The starting design is a nanobody that lays all three CDR loops and part of its framework against the target, the protein component of ribonuclease P from Clostridia.

Target: MKRCYSLKRNKEFRRVYRNGKTVGSHTLVLIYLSGRQPEKRIGFAVGKKIGSAVVRNRVKRRLREAVTPLLPEIAPGCRLIFIARLPILDASFQEIESTVRRLVQKAGLLG

Starting design: EVQLVESGGGLVQAGGSLRLSCVASGITDDSFFQAWYRQPPGNERDWVATIFDDDTFYADSVKGRFTVSRDNAKNTLYLQMNSLEPEDTATYYCWDIINMIWGQGTLVTVSS

Backbone model:
């Protein structure tokens, strides 16, 4: 996933936490916020309970890979944070990919 | 099933302090991602603070006065509120972001 899509700044996280809505699944939770700006920003949150640093980095990479093909379909100006739940460790890549699509669709952000 | 119970609310004079607690019970496999919200009388629920692992985030209106923290051994989320103002009067709710469940709320009233 290109760095221009990454959600990096504390101010951007605060905006999503303040005004964002949530949708959930067995493996992931999505916090999302619609916006007026043209760029979209994607963040990934993988807590320490998920595993070691190596495990957490692998989960983040799989999430980025699952989101990247969907980026052209995601509405402009939105802010998304994908949060890993523990069952993601047992999910196939195809399950993660379909879940990412389903959550973005539930948020009304496929367009 | 996860359940969240807030406590520690009450009546306090402006300039005072309170510490709110939110105790989680049940299976809390991702208990590291929680937040505090508040609902002033007659208004919508508004974000106060979020904690994710060791990272904390605050609304501008409470920054420097409120501190969110978590005791993992007790499955308890805290909100330390200092230098309270009448504008802080609200029902305070804890929110577990992962399990998508709210507590029942605890009322804080700050008198002038």
């Amino acid at each position: 996933m290109k760095r221009c899509y990454s959600l990096k700044r504390n101010k951007e996280f605060r905006r999503v936490y303040r005004n964002g809505k949530t949708v959930g699944s067995h493996t992931l939770v999505l916090i999302y916020l619609s916006g007026r700006q043209p760029e979209k920003r994607i963040g990934f949150a993988v807590g320490k309970k998920i595993g070691s640093a190596v495990v957490r980095n692998r989960v983040k990479r799989r999430l980025r890979e699952a989101v990247t093909p969907l980026l052209p379909e995601i509405a402009p100006g939105c802010r998304l944070i994908f949060i890993a739940r523990l069952p993601i460790l047992d999910a196939s890549f195809q399950e993660i990919e379909s879940t990412v699509r389903r959550l973005v669709q539930k948020a009304g952000l496929l367009g | 099933e996860v359940q969240l119970v807030e406590s520690g609310g009450g009546l306090v004079q402006a300039g005072g302090s309170l510490r709110l607690s939110c105790v989680a019970s049940g299976i809390t496999d991702d208990s590291f991602f929680q937040a505090w919200y508040r609902q002033p009388p007659g208004n919508e629920r508004d974000w106060v603070a979020t904690i994710f692992d060791d990272d904390t985030f605050y609304a501008d209106s409470v920054k420097g006065r409120f501190t969110v923290s978590r005791d993992n051994a007790k499955n308890t989320l805290y909100l330390q509120m200092n230098s309270l103002e009448p504008e802080d009067t609200a029902t305070y709710y804890c929110w577990d972001i992962i399990n998508m469940i709210w507590g029942q709320g605890t009322l804080v009233t700050v008198s002038s």

Residues are numbered sequentially along each chain, not by an antibody scheme. CDR1 and CDR2 meet the target's Ala45 to Lys49 stretch, where the binder's Asp54 forms a salt bridge with Lys48. The binder's Trp47 and Phe57 rest on the target helix bearing Arg14 and Tyr17, while CDR3 covers strand residues such as the target's Ile31 and Ile83. All structures and binding changes here are computer predictions, not laboratory measurements. Each mutant is built on and compared with the baseline, the best design so far.

The first mutant, D29R, reverses a charge in CDR1, where Asp29 only grazes the target's Lys49 and Leu86. Predicted binding is essentially unchanged, and the baseline stays. The arginine also just brushes Lys49, so neither side chain seems to contribute much.

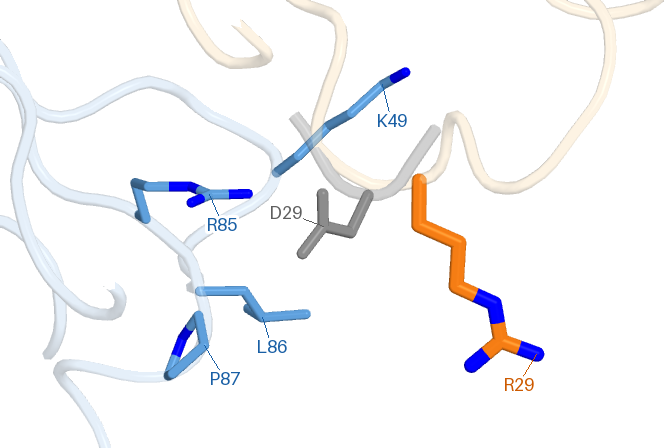
D29R near the target's Lys49, Arg85, Leu86 and Pro87, with the old side chain gray, the new one orange and target residues blue. These views use one predicted model apiece and draw its polar contacts as dashes; only those that persist from model to model count as bonds in the text.

Next door, D30P replaces an aspartate that hydrogen-bonds to the backbone of the target's Leu86. This is predicted to boost binding and becomes the baseline. Pro30 packs against the target's Lys49 and Leu86, the binder's Asp29 gains a salt bridge to Arg85, and the backbone of Ser31 takes over from Thr28 in bonding to Lys49. Proline restricts the backbone and may hold CDR1 in a more suitable shape.

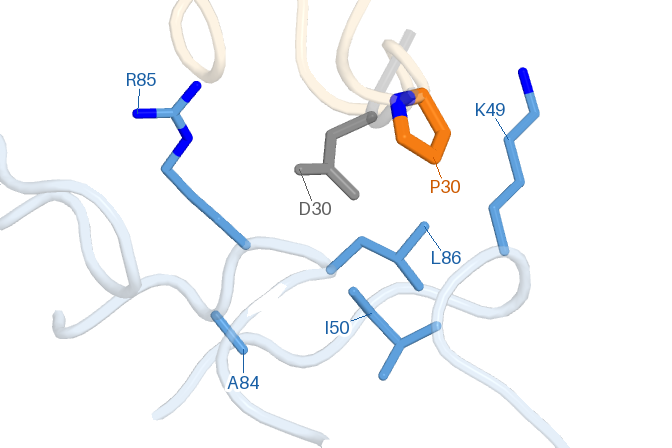
D30P beside the target's Lys49, Arg85 and Leu86.

In CDR2, F52D puts a charge in place of a ring lying on the target's Ala45, Val46 and Gly47. Affinity is expected to fall sharply, and the mutant is dropped. No reliable pose emerges, so the reason is uncertain, but in this setting a small carboxylate may be poor cover for that nonpolar patch.

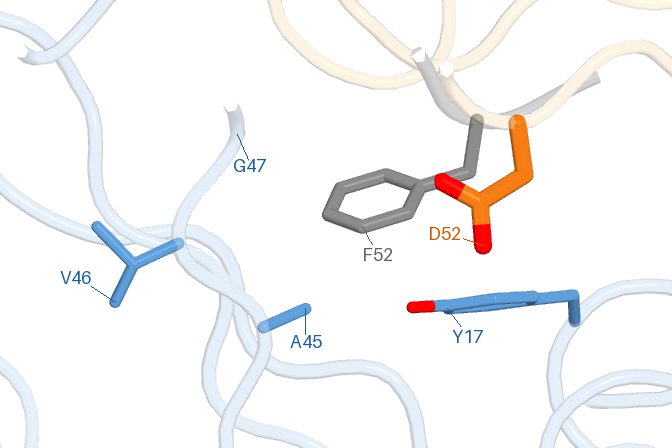
F52D with the target's Tyr17, Ala45, Val46 and Gly47.

S31H and Y58E together alter Ser31 in CDR1 and Tyr58 in CDR2, whose backbones hydrogen-bond to the target's Lys49 and Arg14, respectively. The predicted effect is negative. His31 keeps its bond, but Glu58 hardly reaches Arg14, and the binder's Phe32 leaves the target's Ile83. Either substitution could be responsible.

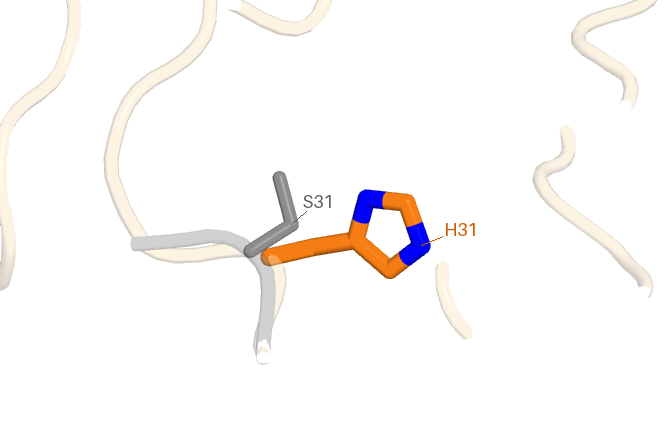
S31H, with no target residue close enough to draw.

I98D changes a CDR3 isoleucine that lightly touches the target's Val29, Ile83 and Arg85. It is predicted to diminish binding. Asp98 makes a backbone hydrogen bond to Arg85, but the binder's Asn72 loses its bond to the target's Lys49. Placing a charge beside nonpolar strand residues may cost more than the new bond repays.

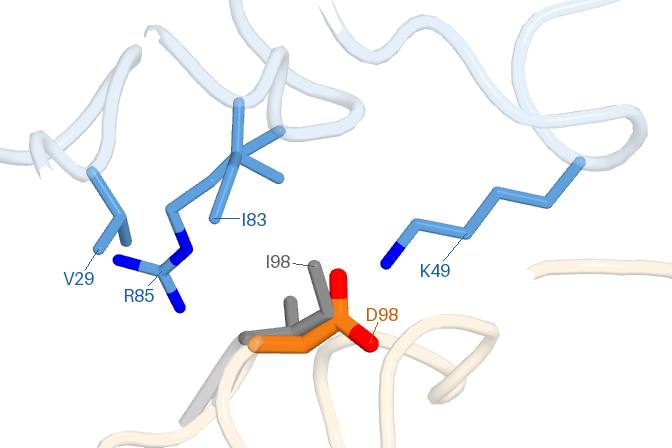
I98D among the target's Val29, Lys49, Ile83 and Arg85.

S31R and Y58I revisit the two binder residues whose backbones bond to the target's Lys49 and Arg14. The pair is expected to reduce affinity. Ile58 keeps its bond, while Arg31 loses its own, and the binder's Trp47 comes off Arg14. Extra positive charge may suit this basic target poorly, though the two substitutions cannot be separated.

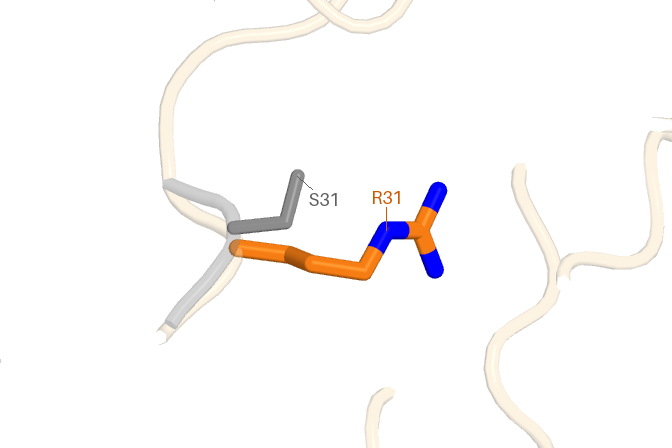
S31R, with no target residue within drawing range.

The next mutant combines D29S, removing the salt bridge to the target's Arg85, with F52L, replacing the ring on its Ala45 to Gly47. Predicted binding weakens. Ser29 hydrogen-bonds to the target's Lys49, Leu52 shifts to its Tyr17, and the binder's Pro30 loses its packing. The rearranged CDR1 and the shift at position 52 are both plausible causes.

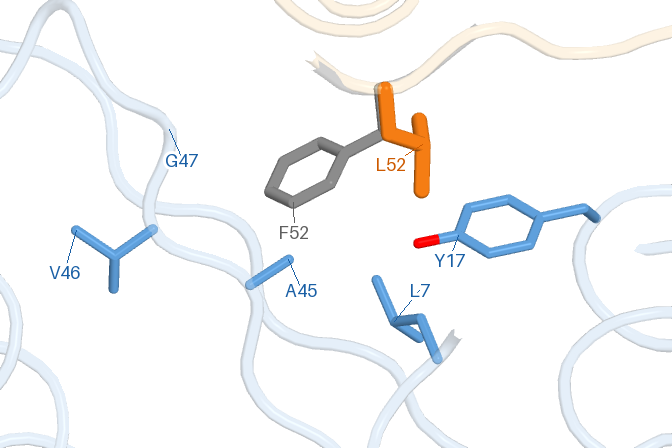
F52L near the target's Tyr17, Ala45, Val46 and Gly47.

I97L swaps a CDR3 isoleucine resting on the target's Ile31 for its isomer. The predicted effect is negative. Leu97 packs on the target's Val29 and Ile83 instead, suggesting that side-chain shape matters here as well as hydrophobicity.

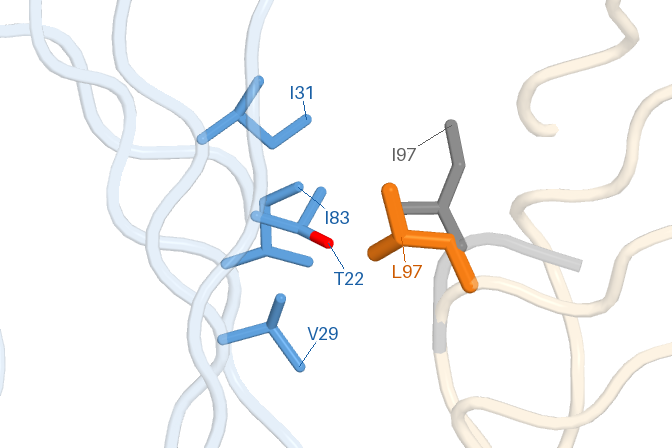
I97L with the target's Thr22, Val29, Ile31 and Ile83.

F52L returns with M100L, which replaces a CDR3 methionine lying across the target's Val23, Gly24 and Val29. Together they are predicted to diminish binding. Leu52 only skims the target's Tyr17, and Leu100 retains just Val29. Both leucines cover less surface, which probably explains the loss without showing which matters more.

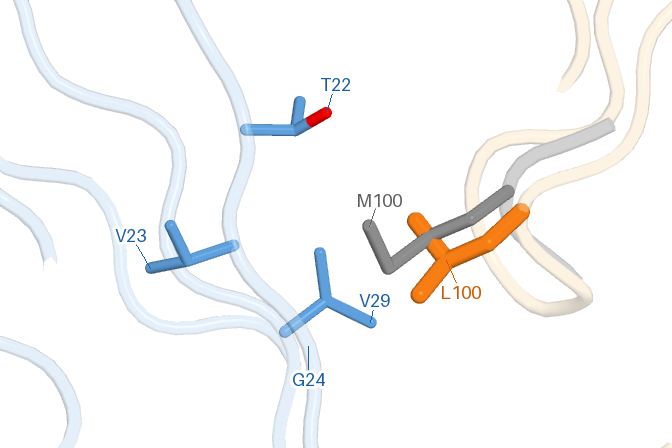
M100L against the target's Thr22, Val23, Gly24 and Val29.

F33L and F57K replace the CDR1 ring on the target's Tyr17 and Ile83 and the CDR2 ring on its Asn10, Arg14 and Tyr17. This is expected to reduce affinity greatly. The model finds no convincing pose. Losing aromatic packing around Tyr17 could be the cause, as could bringing a lysine toward Arg14.

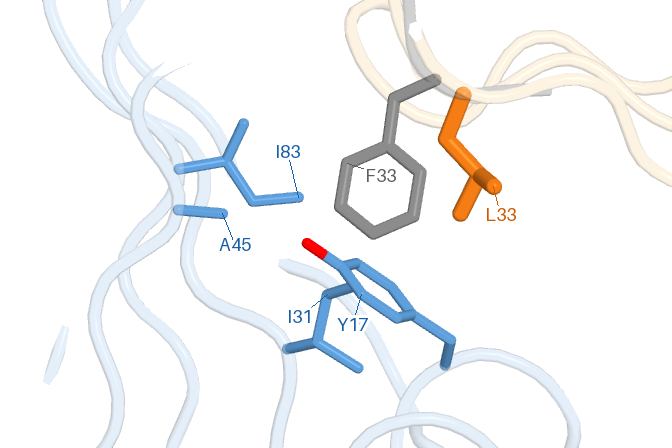
F33L among the target's Tyr17, Ile31, Ala45 and Ile83.

D53R reverses the charge of a CDR2 aspartate that packs on the target's Gly47 and Lys48 and hydrogen-bonds to the Lys48 backbone. The predicted effect is strongly negative, and the binder cannot be placed with confidence. Arginine probably forfeits that bond and is repelled by the nearby lysines.

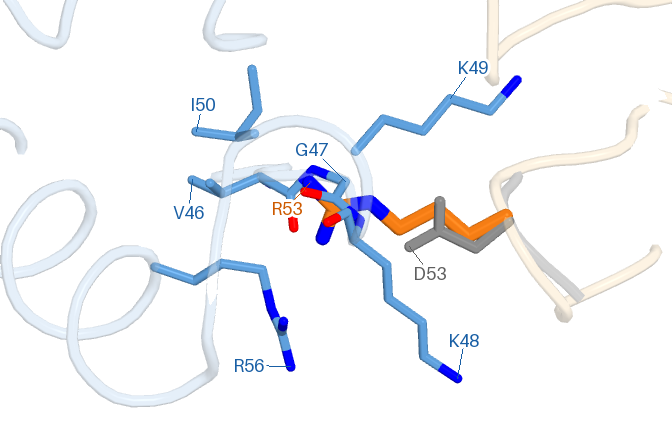
D53R laid onto the baseline's pose, near the target's Gly47, Lys48, Lys49 and Arg56.

S31G removes the side chain from the serine whose backbone bonds to the target's Lys49. It is predicted to diminish binding. The bond disappears, and the binder's Phe32 leaves the target's Ile83. Glycine may loosen the loop, and since the bulkier replacements also disturbed CDR1, serine perhaps helps set its shape.

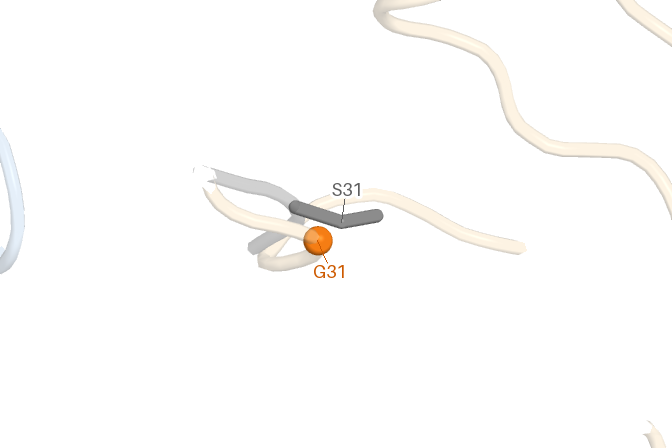
S31G, with no target residue near enough to show.

Y58F removes the hydroxyl from the tyrosine whose backbone bonds to the target's Arg14. Expected affinity is about the same, so the baseline stands. Phe58 has only marginal contact with Arg14, suggesting that neither the hydroxyl nor that bond is essential.

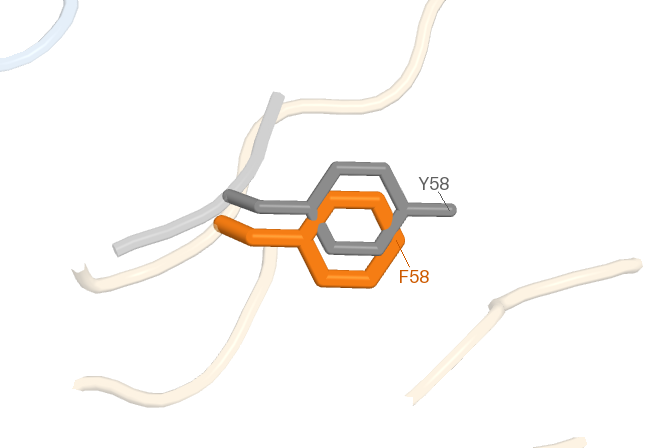
Y58F, with no target residue close enough to appear.

D29Y and F52D together replace the aspartate paired with the target's Arg85 and the ring on its Ala45 to Gly47. This mutant is expected to enhance affinity, and both substitutions enter the baseline. Tyr29 hydrogen-bonds to the target's His26 and packs on its Arg85 and Pro87. Asp52 makes little contact, but the binder's Phe32 moves onto the vacated Ala45 and Val46. F52D alone fared very poorly on the same baseline, so Tyr29 apparently makes it tolerable, perhaps by anchoring CDR1. Without D29Y alone, we cannot tell whether Asp52 adds anything yet.

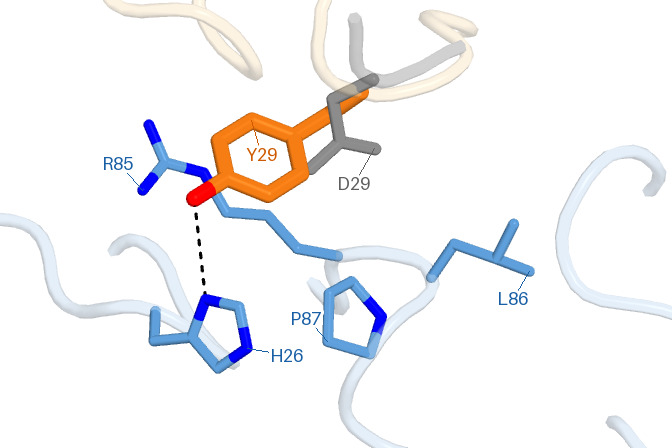
D29Y with the target's His26, Arg85, Leu86 and Pro87.

F32D then replaces that CDR1 ring, which now touches the target's Ala45 to Gly47, Ile50 and Ile83. The substitution is predicted to boost binding and is carried forward. Asp32 hydrogen-bonds to the backbone of the target's Lys48 and Lys49, while the binder's Phe33 moves from Tyr17 toward Gly47. The binder's Asp52 gains a salt bridge to the target's Arg9 and a hydrogen bond to its Tyr17. Carboxylates accept hydrogen bonds from backbone amides well, and these polar gains seem to outweigh the lost packing.

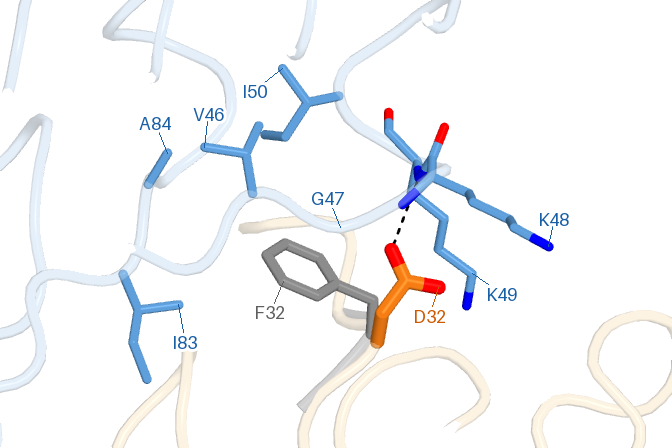
F32D beside the target's Gly47, Lys48, Lys49 and Ile83.

D55L removes a CDR2 salt bridge to the target's Arg9, and the accompanying I98D replaces an isoleucine that now packs on its Ile83 and bonds through the backbone to Arg85. The predicted effect is strongly negative. Leu55 merely grazes the target's Asn10. Asp98 gains a salt bridge to the target's Lys49, but the binder's Ser31 loses its bond to that lysine. I98D was unfavorable earlier, so both substitutions may contribute.

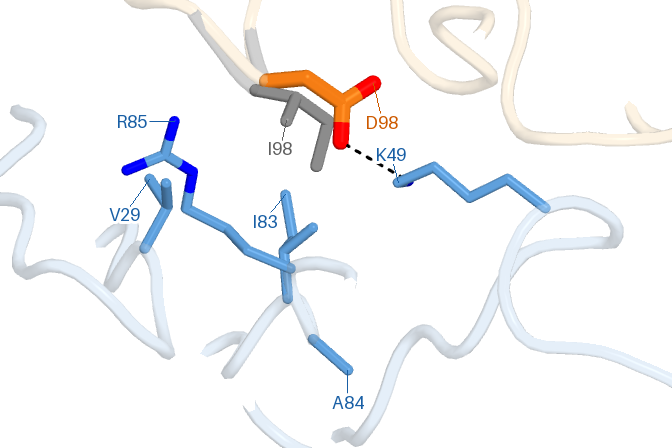
I98D near the target's Val29, Lys49, Ile83 and Arg85.

The best design overall carries D29Y, D30P, F32D and F52D. Its modelled interface is confident, and it is predicted to bind far better than the start.

Final design: EVQLVESGGGLVQAGGSLRLSCVASGITYPSDFQAWYRQPPGNERDWVATIDDDDTFYADSVKGRFTVSRDNAKNTLYLQMNSLEPEDTATYYCWDIINMIWGQGTLVTVSS

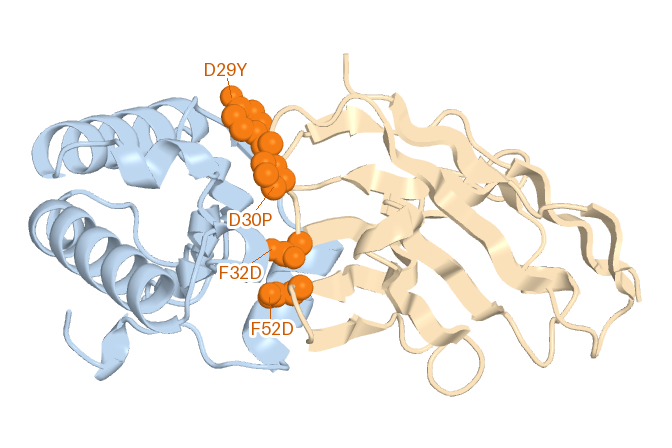
The final complex, with the target pale blue, the binder pale orange and side chains that differ from the start as orange spheres.

For this target, the predictions favor acidic side chains facing its basic residues and exposed backbone. The binder's Asp32, Asp53 and Asp54 engage the target's Lys48 and Lys49 region, Asp52 and Asp55 pair with its Arg9, and Asp60 with its Arg14. In CDR1 they favor tyrosine at 29, reaching the target's His26, Arg85 and Pro87, followed by proline at 30 and serine at 31. They also support keeping aromatic rings at binder positions 33 and 57, tested only together, and nonpolar Ile97, Ile98 and Met100 in CDR3, while position 58 accepts tyrosine or phenylalanine. They argue against positive charge at 53, aspartate at 98, glycine at 31, leucine at 97, and removing the ring at 52 without a supporting substitution such as D29Y.